Engineer: The target is small ribosomal subunit protein bS6 from Rickettsia prowazekii: MSFYESVFIIRQDVSLNDIDKIVDDFTKIIKDNNGTIIKKEYWGLRTLAYKIGNNKKGHYYFLGIDITSNVKEELERKMKLNENIIRFLTIKADSISSEPSPILKNQSTENTPVIDVTINN

The starting binder is a nanobody, numbered sequentially along its chain: EVQLVESGGGLVQAGGSLRLFCAASGFSKIFLLTAWLRQAPGKRREWVAYIQTDGSTNYADSVRDRFTISRDNAKNTVSLQMNSLKPEDTAIYFCAASNVMYTRRGRYSYPYHHWGQGTQVTVSS

Here is the predicted structure of the unmutated complex.
């Protein structure tokens, strides 16, 4: 088991319902293989650093996860095969911070109310 | 920037029903968790219900089986159906949302980073 940070970009024109389904499919792969989702972030619809095909924007998602290398390979294989994923990058990390990622750093978590949700079931 | 706007509040007799809506605008119309909270006069704000991206829901015990939270992905809205209303349900109802989830002590934690202005619900006896 190792920590990984995975960022993937979903085509701009994918509906919100389909975005939810895509992300759920990826998180299910992780959960079904005894992995843990440490952090999940939606970074919004953002302009791409460079044009990918005809896409100028994309929906950015971040996963901080604790998985085996086999699960990482399966996750990346599924991302590569999904026509709605225009780019992804998964890197090994020493740890996964509980703080918001820098791209969201104007969102302070200090003194912010929190709701806890039971992981099981 | 992200803005949340509540609507659907009003005056209703006890036993009646209301439906609240929460609409989002800005760069994010998807949230990892969206919740309804309420604050009665002179009371602390309390959690009422939440919905996660996978459709999972939960409710405070005081509203369980009377309130239903749901999401309309076509309209990018979250709603709260409130049935069998009681005078004790009188409060300002707030929509709140989070785009961050982290794991803490075997639980998922969602900070409420975005809040609406609130909508008044008044239940007369």

Where does it sit?

Analyst: The structures and binding effects are all computed estimates, untested by experiment. The binder's CDR3 loop makes backbone hydrogen bonds with two stretches of the target, Ile38 to Tyr42 and Pro113 to Val117. Binder Ile30, in CDR1, rests against target Leu16, Ile19 and Tyr42, while binder Leu33, Trp47 and Tyr50 gather around target Ile115.

Engineer: What happens with serine 109 to leucine and tyrosine 110 to aspartate, in CDR3?

Analyst: The pair is computed to be unfavorable. Ser109 originally hydrogen bonds to target Asp116, and Tyr110 covers target Ile115 and Val117. Aspartate probably suits that nonpolar patch poorly, but the variant has no reliable pose, and neither swap is isolated.

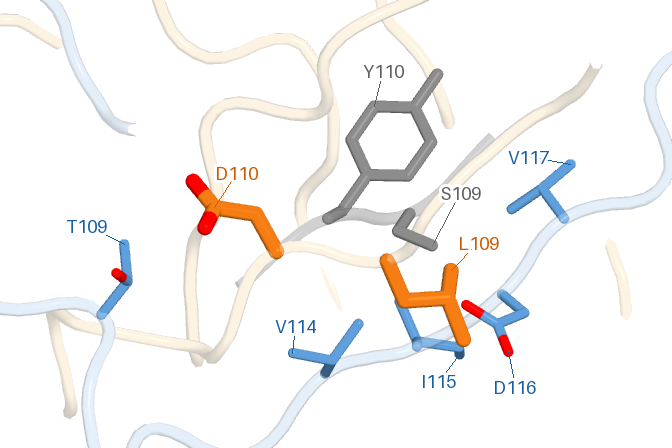
Tyrosine 110 to aspartate and serine 109 to leucine are overlaid on the earlier pose near target Ile115, Asp116 and Val117, with old side chains gray, new ones orange and target residues blue. Throughout, dashed lines are the polar contacts of just the one model drawn; the discussion ignores those that don't recur across predictions.

Engineer: And tyrosine 108 to arginine, in the same loop?

Analyst: That is computed to be unfavorable too. Tyr108 pairs its backbone with target Val117 and leans on target Ile119. A flexible, charged chain may replace the ring poorly, though its placement is uncertain.

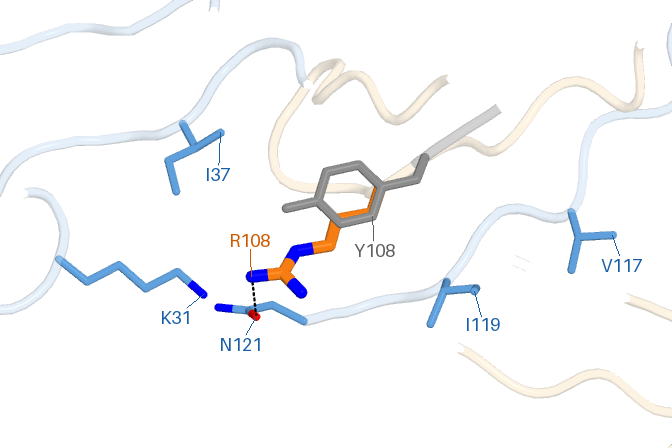
Tyrosine 108 to arginine is shown with target Lys31, Val117 and Ile119.

Engineer: What about tyrosine 108 to threonine, with leucine 32 to isoleucine in CDR1?

Analyst: Against the start, this variant is computed to be unfavorable. Leu32 lies against target Lys40, and Tyr108 against target Ile119. Both replacements branch close to the backbone and could disturb that packing, but no dependable pose shows it.

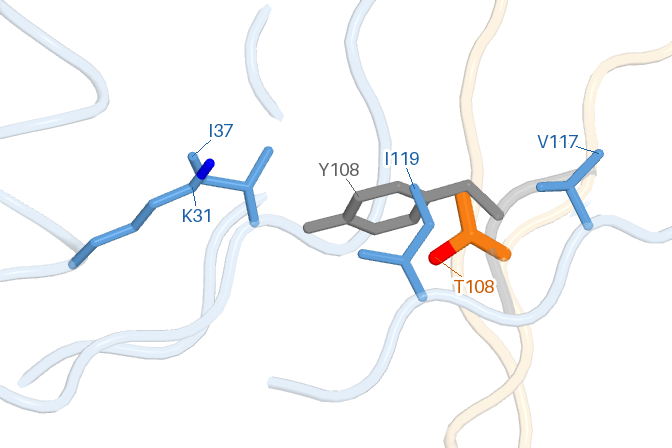
Tyrosine 108 to threonine appears beside target Lys31, Val117 and Ile119.

Engineer: How do serine 28 to threonine and arginine 104 to histidine fare?

Analyst: Together they are computed to be unfavorable. Ser28 in CDR1 only grazes target Tyr42, whereas Arg104 in CDR3 forms a salt bridge with target Asp116. Shorter, mostly neutral histidine might lose that bridge, although the new contacts are unresolved.

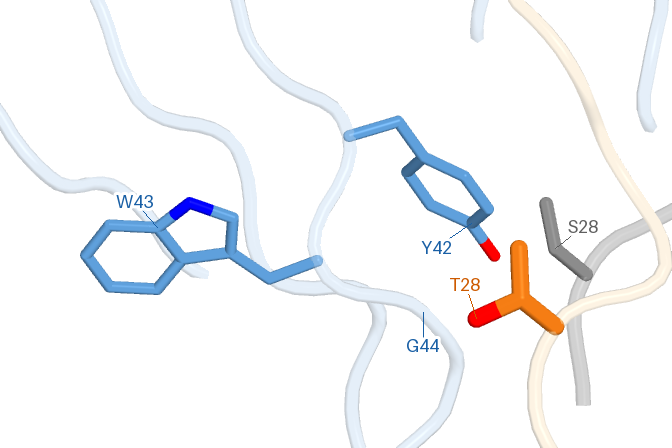
Serine 28 to threonine is drawn with target Tyr42, Trp43 and Gly44.

Engineer: What does tyrosine 108 to phenylalanine do?

Analyst: The swap is computed to be unfavorable, and the binder cannot be placed with confidence. Phenylalanine keeps the ring and lacks only the hydroxyl, suggesting that this group matters. The starting contacts with target Val117 and Ile119 don't explain why.

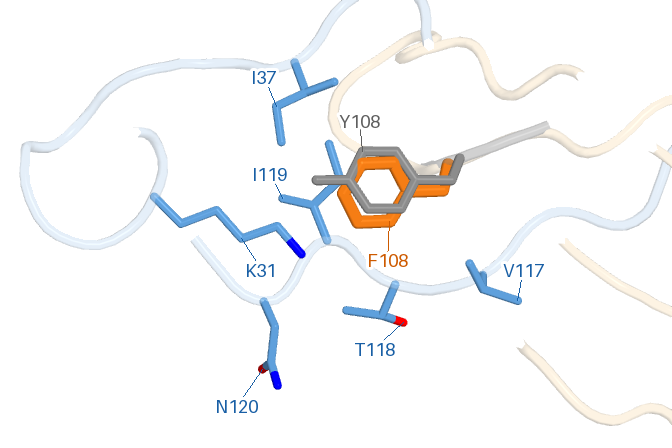
Tyrosine 108 to phenylalanine is shown near target Lys31, Val117 and Ile119.

Engineer: And asparagine 99 to leucine with histidine 114 to serine, at opposite ends of CDR3?

Analyst: This combination is computed to be unfavorable. Asn99 shares a backbone hydrogen bond with target Tyr42, and His114 hydrogen bonds to target Gln107. Without a trustworthy pose for the variant, the cause stays open.

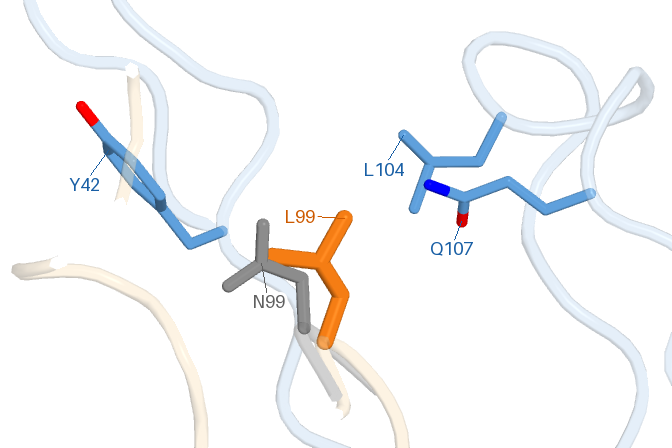
Asparagine 99 to leucine is overlaid on the earlier pose beside target Tyr42, Leu104 and Gln107.

Engineer: What about glycine 106 to leucine, in CDR3?

Analyst: It is computed to be unfavorable, so the start remains the running best. Gly106 just brushes target Ile119. Leucine might restrict the loop, but its position is uncertain and that faint contact explains little.

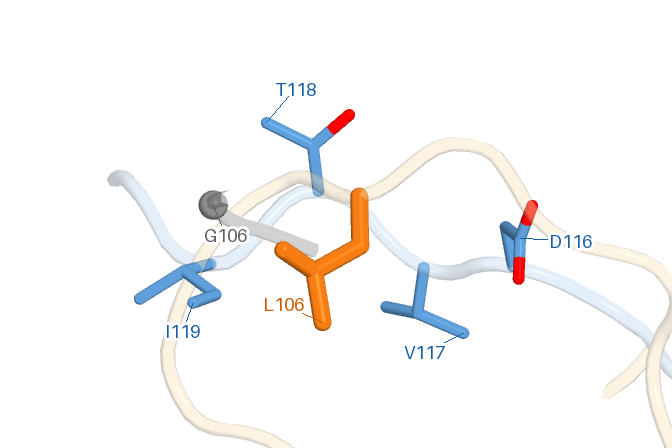
Glycine 106 to leucine is laid onto the earlier pose near target Thr118 and Ile119.

Engineer: And tyrosine 112 to leucine, further along that loop?

Analyst: This swap is computed to be strongly favorable and gives a new running best. Like tyrosine, Leu112 pairs its backbone with target Pro113 and packs against target Pro113 and Ile115. Elsewhere, binder Met101 gains contact with target Lys40, while binder Asn76 and Pro111 lose target Leu16 and Thr112, respectively. A smaller hydrophobic side chain may fit this nonpolar surface better, though the contacts hardly account for so large an effect.

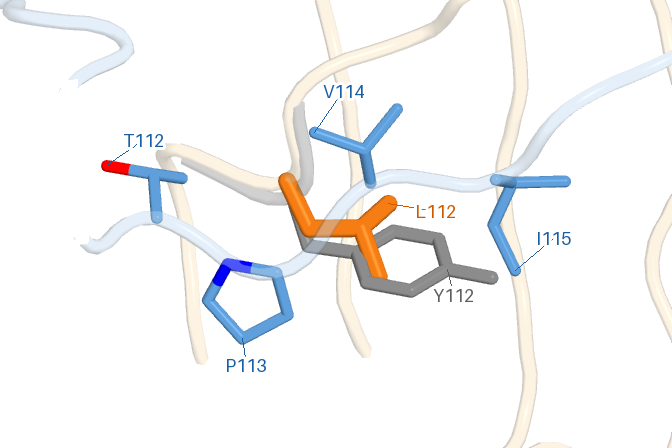
Tyrosine 112 to leucine appears with target Pro113 and Ile115.

Engineer: With Leu112 kept, what do glycine 106 to tryptophan and serine 109 to lysine do?

Analyst: They are computed to be roughly neutral and are not carried forward. Trp106 skims target Ile119, as glycine does. Lys109 trades serine's hydrogen bond to target Asp116 for a salt bridge and packs against it and target Val114. The added contacts bring no clear net benefit.

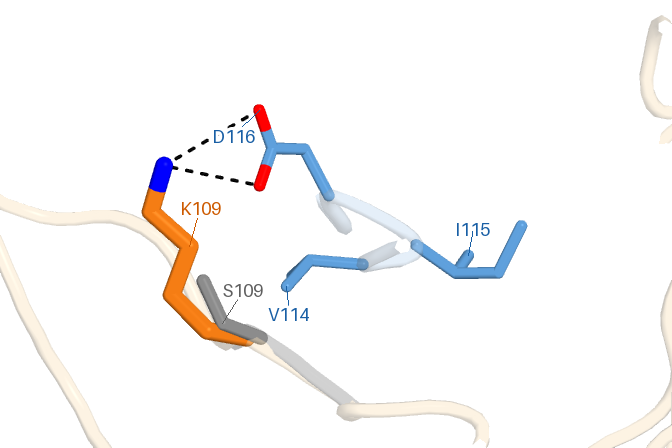
Serine 109 to lysine is shown with target Val114, Ile115 and Asp116.

Engineer: How does tyrosine 108 to methionine compare with the running best?

Analyst: Methionine is computed to be unfavorable. It keeps the backbone bond to target Val117 and packs against Val117 and Ile119, but loses the hydrogen bond that Tyr108 now makes to target Lys31. As with phenylalanine, the inference is that nonpolar bulk alone cannot replace tyrosine.

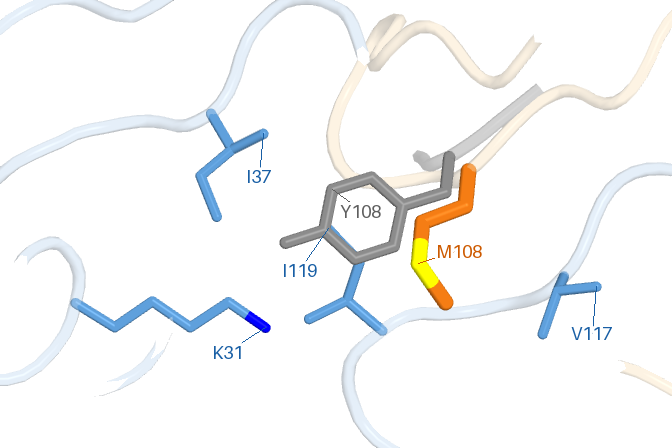
Tyrosine 108 to methionine is drawn near target Lys31, Val117 and Ile119.

Engineer: What about threonine 53 to aspartate, in CDR2?

Analyst: The change is computed to be favorable, and Asp53 joins the running best. Threonine rests against target Asp20, whereas aspartate forms a salt bridge with target Lys40. That attraction apparently outweighs the like charge of nearby target Asp24. Binder His114 also regains a hydrogen bond to target Gln107.

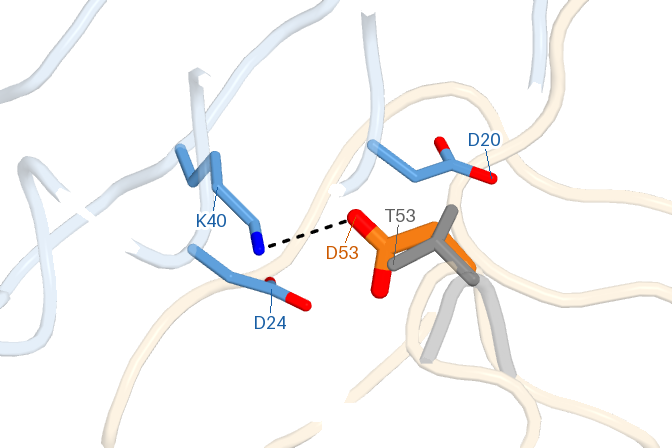
Threonine 53 to aspartate appears among target Asp20, Asp24 and Lys40.

Engineer: And lysine 29 to serine in CDR1, with serine 109 to alanine?

Analyst: The pair is computed to be favorable, so both carry forward. Position 29 exchanges a glancing contact with target Leu16 for one with target Tyr42. Ala109 gives up the hydrogen bond to target Asp116 and only brushes that strand. Binder Asn73 gains a hydrogen bond to target Asp20 and binder Asn76 returns to target Leu16, while contacts with target Pro100 and Gln107 are lost and binder Asp54 nears the like charge of target Asp24. The binder may settle differently, but neither swap can take sole credit.

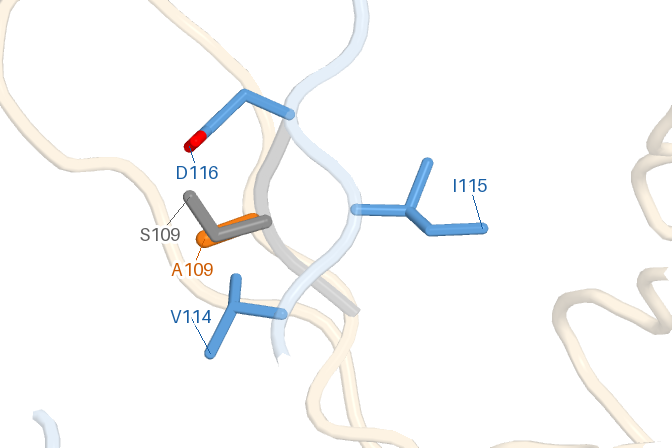
Serine 109 to alanine is shown beside target Val114, Ile115 and Asp116.

Engineer: What comes of isoleucine 30 to valine and leucine 112 to lysine?

Analyst: That variant is computed to be strongly unfavorable, with no credible pose. Valine shortens the side chain meeting target Leu16, Ile19 and Tyr42, and lysine puts charge where leucine meets target Pro113 and Ile115. Either could weaken a hydrophobic anchor.

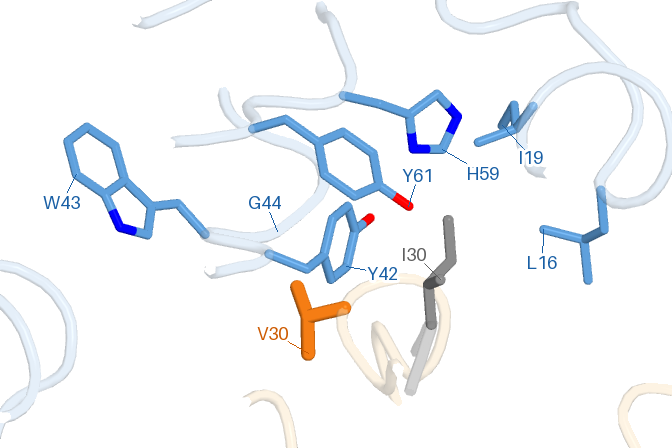
Isoleucine 30 to valine is overlaid on the earlier pose near target Leu16, Ile19 and Tyr42.

Engineer: How about arginine 107 to tyrosine with tyrosine 108 to arginine?

Analyst: This CDR3 exchange is computed to be highly unfavorable. Tyr107 still lies along the target but loses arginine's hydrogen bonds to target Thr118 and the Asp116 backbone. Arg108 keeps its backbone pairing yet brings positive charge close to target Lys31, where tyrosine packs. Lost bonds and repulsion may both contribute.

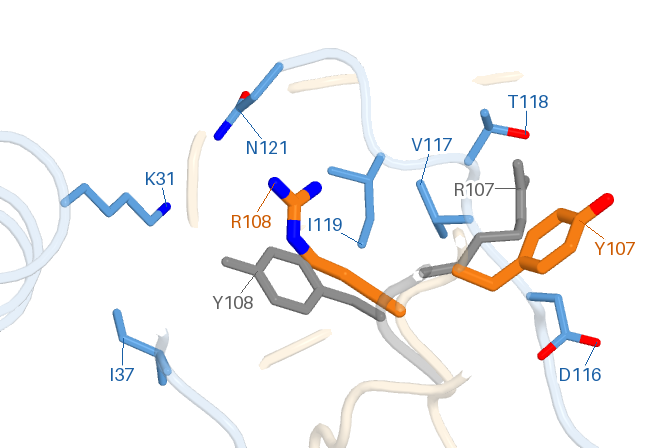
Arginine 107 to tyrosine and tyrosine 108 to arginine appear with target Lys31, Asp116, Thr118 and Ile119.

Engineer: And isoleucine 30 to tryptophan with glycine 106 to asparagine?

Analyst: The result is computed to be unfavorable. Trp30 keeps target Leu16 and Tyr42 and reaches Asp20 and Tyr61, but leaves Ile19. Binder Asn73 and Asn76 lose contacts with the target helix there, suggesting that the large ring shifts the fit. Asn106, like glycine, scarcely meets target Ile119, though it could still affect the loop.

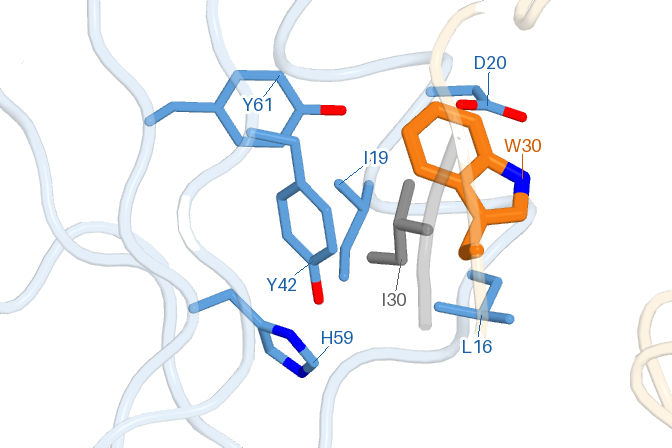
Isoleucine 30 to tryptophan is drawn with target Leu16, Ile19, Asp20, Tyr42 and Tyr61.

Engineer: In CDR2, what do tyrosine 50 to tryptophan and aspartate 53 to lysine do?

Analyst: They are computed to be strongly unfavorable. Trp50 covers target Ile115 and Val117 as tyrosine does, but Lys53 loses the bridge to target Lys40 and lies against target Asp20. In the binder framework, Arg71 loses its bridge to target Asp20, and Trp47 its contact with target Ile115. Charge reversal is a plausible cause, though added bulk may share the blame.

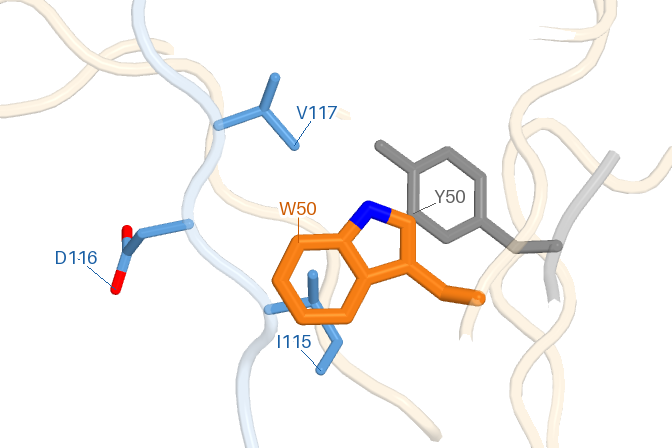
Tyrosine 50 to tryptophan is shown near target Ile115 and Val117.

Engineer: What about histidine 114 to asparagine?

Analyst: Its effect is computed to be about neutral, leaving the running best unchanged. His114 now only grazes target Gln107, and asparagine makes no lasting contact, so there seems little to lose.

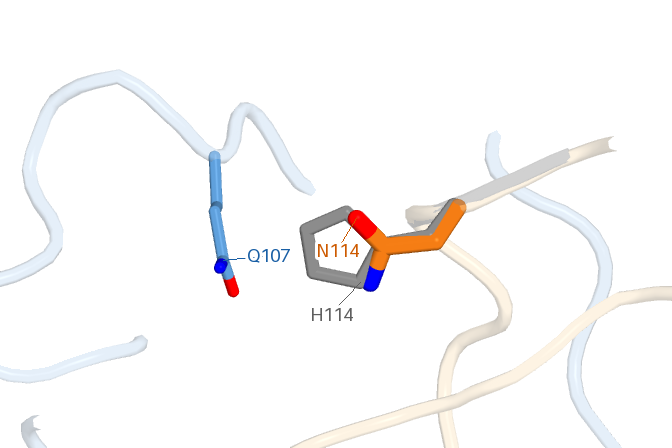
Histidine 114 to asparagine appears with target Gln107.

Engineer: And glutamine 52 to tyrosine with asparagine 99 to tryptophan?

Analyst: Jointly they are computed to be highly unfavorable. Gln52 in CDR2 rests on target Val117, and Asn99 pairs with the backbone of target Tyr42. Large rings could crowd either place, but the variant's pose is too uncertain to tell.

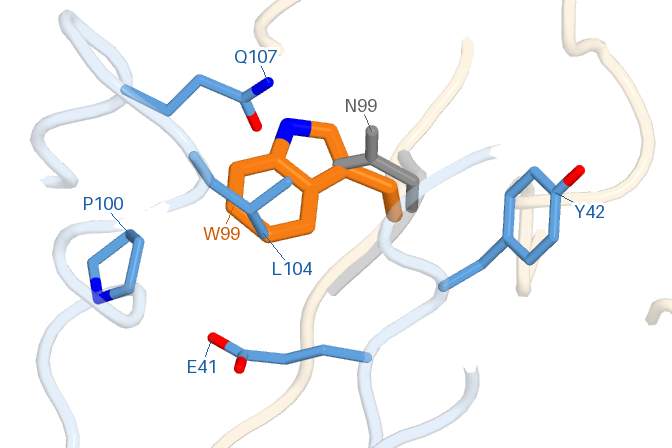
Asparagine 99 to tryptophan is laid onto the earlier pose near target Glu41, Tyr42 and Leu104.

Engineer: Which design is best overall?

Analyst: The one combining tyrosine 112 to leucine, threonine 53 to aspartate, lysine 29 to serine and serine 109 to alanine. It is computed to be far more favorable than the start, with a confidently predicted interface.

Its sequence is: EVQLVESGGGLVQAGGSLRLFCAASGFSSIFLLTAWLRQAPGKRREWVAYIQDDGSTNYADSVRDRFTISRDNAKNTVSLQMNSLKPEDTAIYFCAASNVMYTRRGRYAYPLHHWGQGTQVTVSS

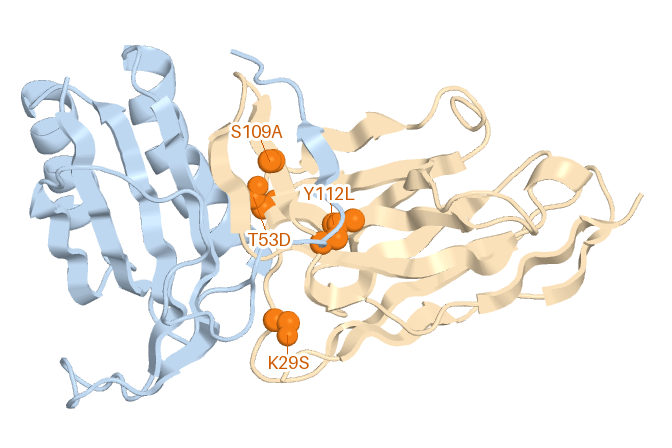
The whole final complex shows the target in pale blue and the binder in pale orange, with side chains that differ from the start as orange spheres.

Engineer: What does this target want from a binder?

Analyst: The predictions favor a CDR3 that pairs backbones with two target stretches: binder positions 99, 101 and 103 with Tyr42, Lys40 and Ile38, and positions 108, 110 and 112 with Val117, Ile115 and Pro113. Around target Ile115 and Val117 they favor hydrophobic cover from binder Leu33, Trp47, Tyr50 and Tyr110, with leucine preferred to tyrosine at 112. Midsized, nonpolar Ile30 appears to suit target Leu16, Ile19 and Tyr42.

They also favor matched charges, with binder Asp53 facing target Lys40, Arg71 facing Asp20 and Arg104 facing Asp116. Binder Arg107 supplies hydrogen bonds, and tyrosine at 108 outranks every replacement tried. Position 109 can be small, and 114 seems to contribute little.

The predictions argue against positive charge at binder positions 53, 108 and 112, negative charge at 110, and bulkier side chains at 30 and 99. Except at 108, those cautions rest on paired swaps and are less certain.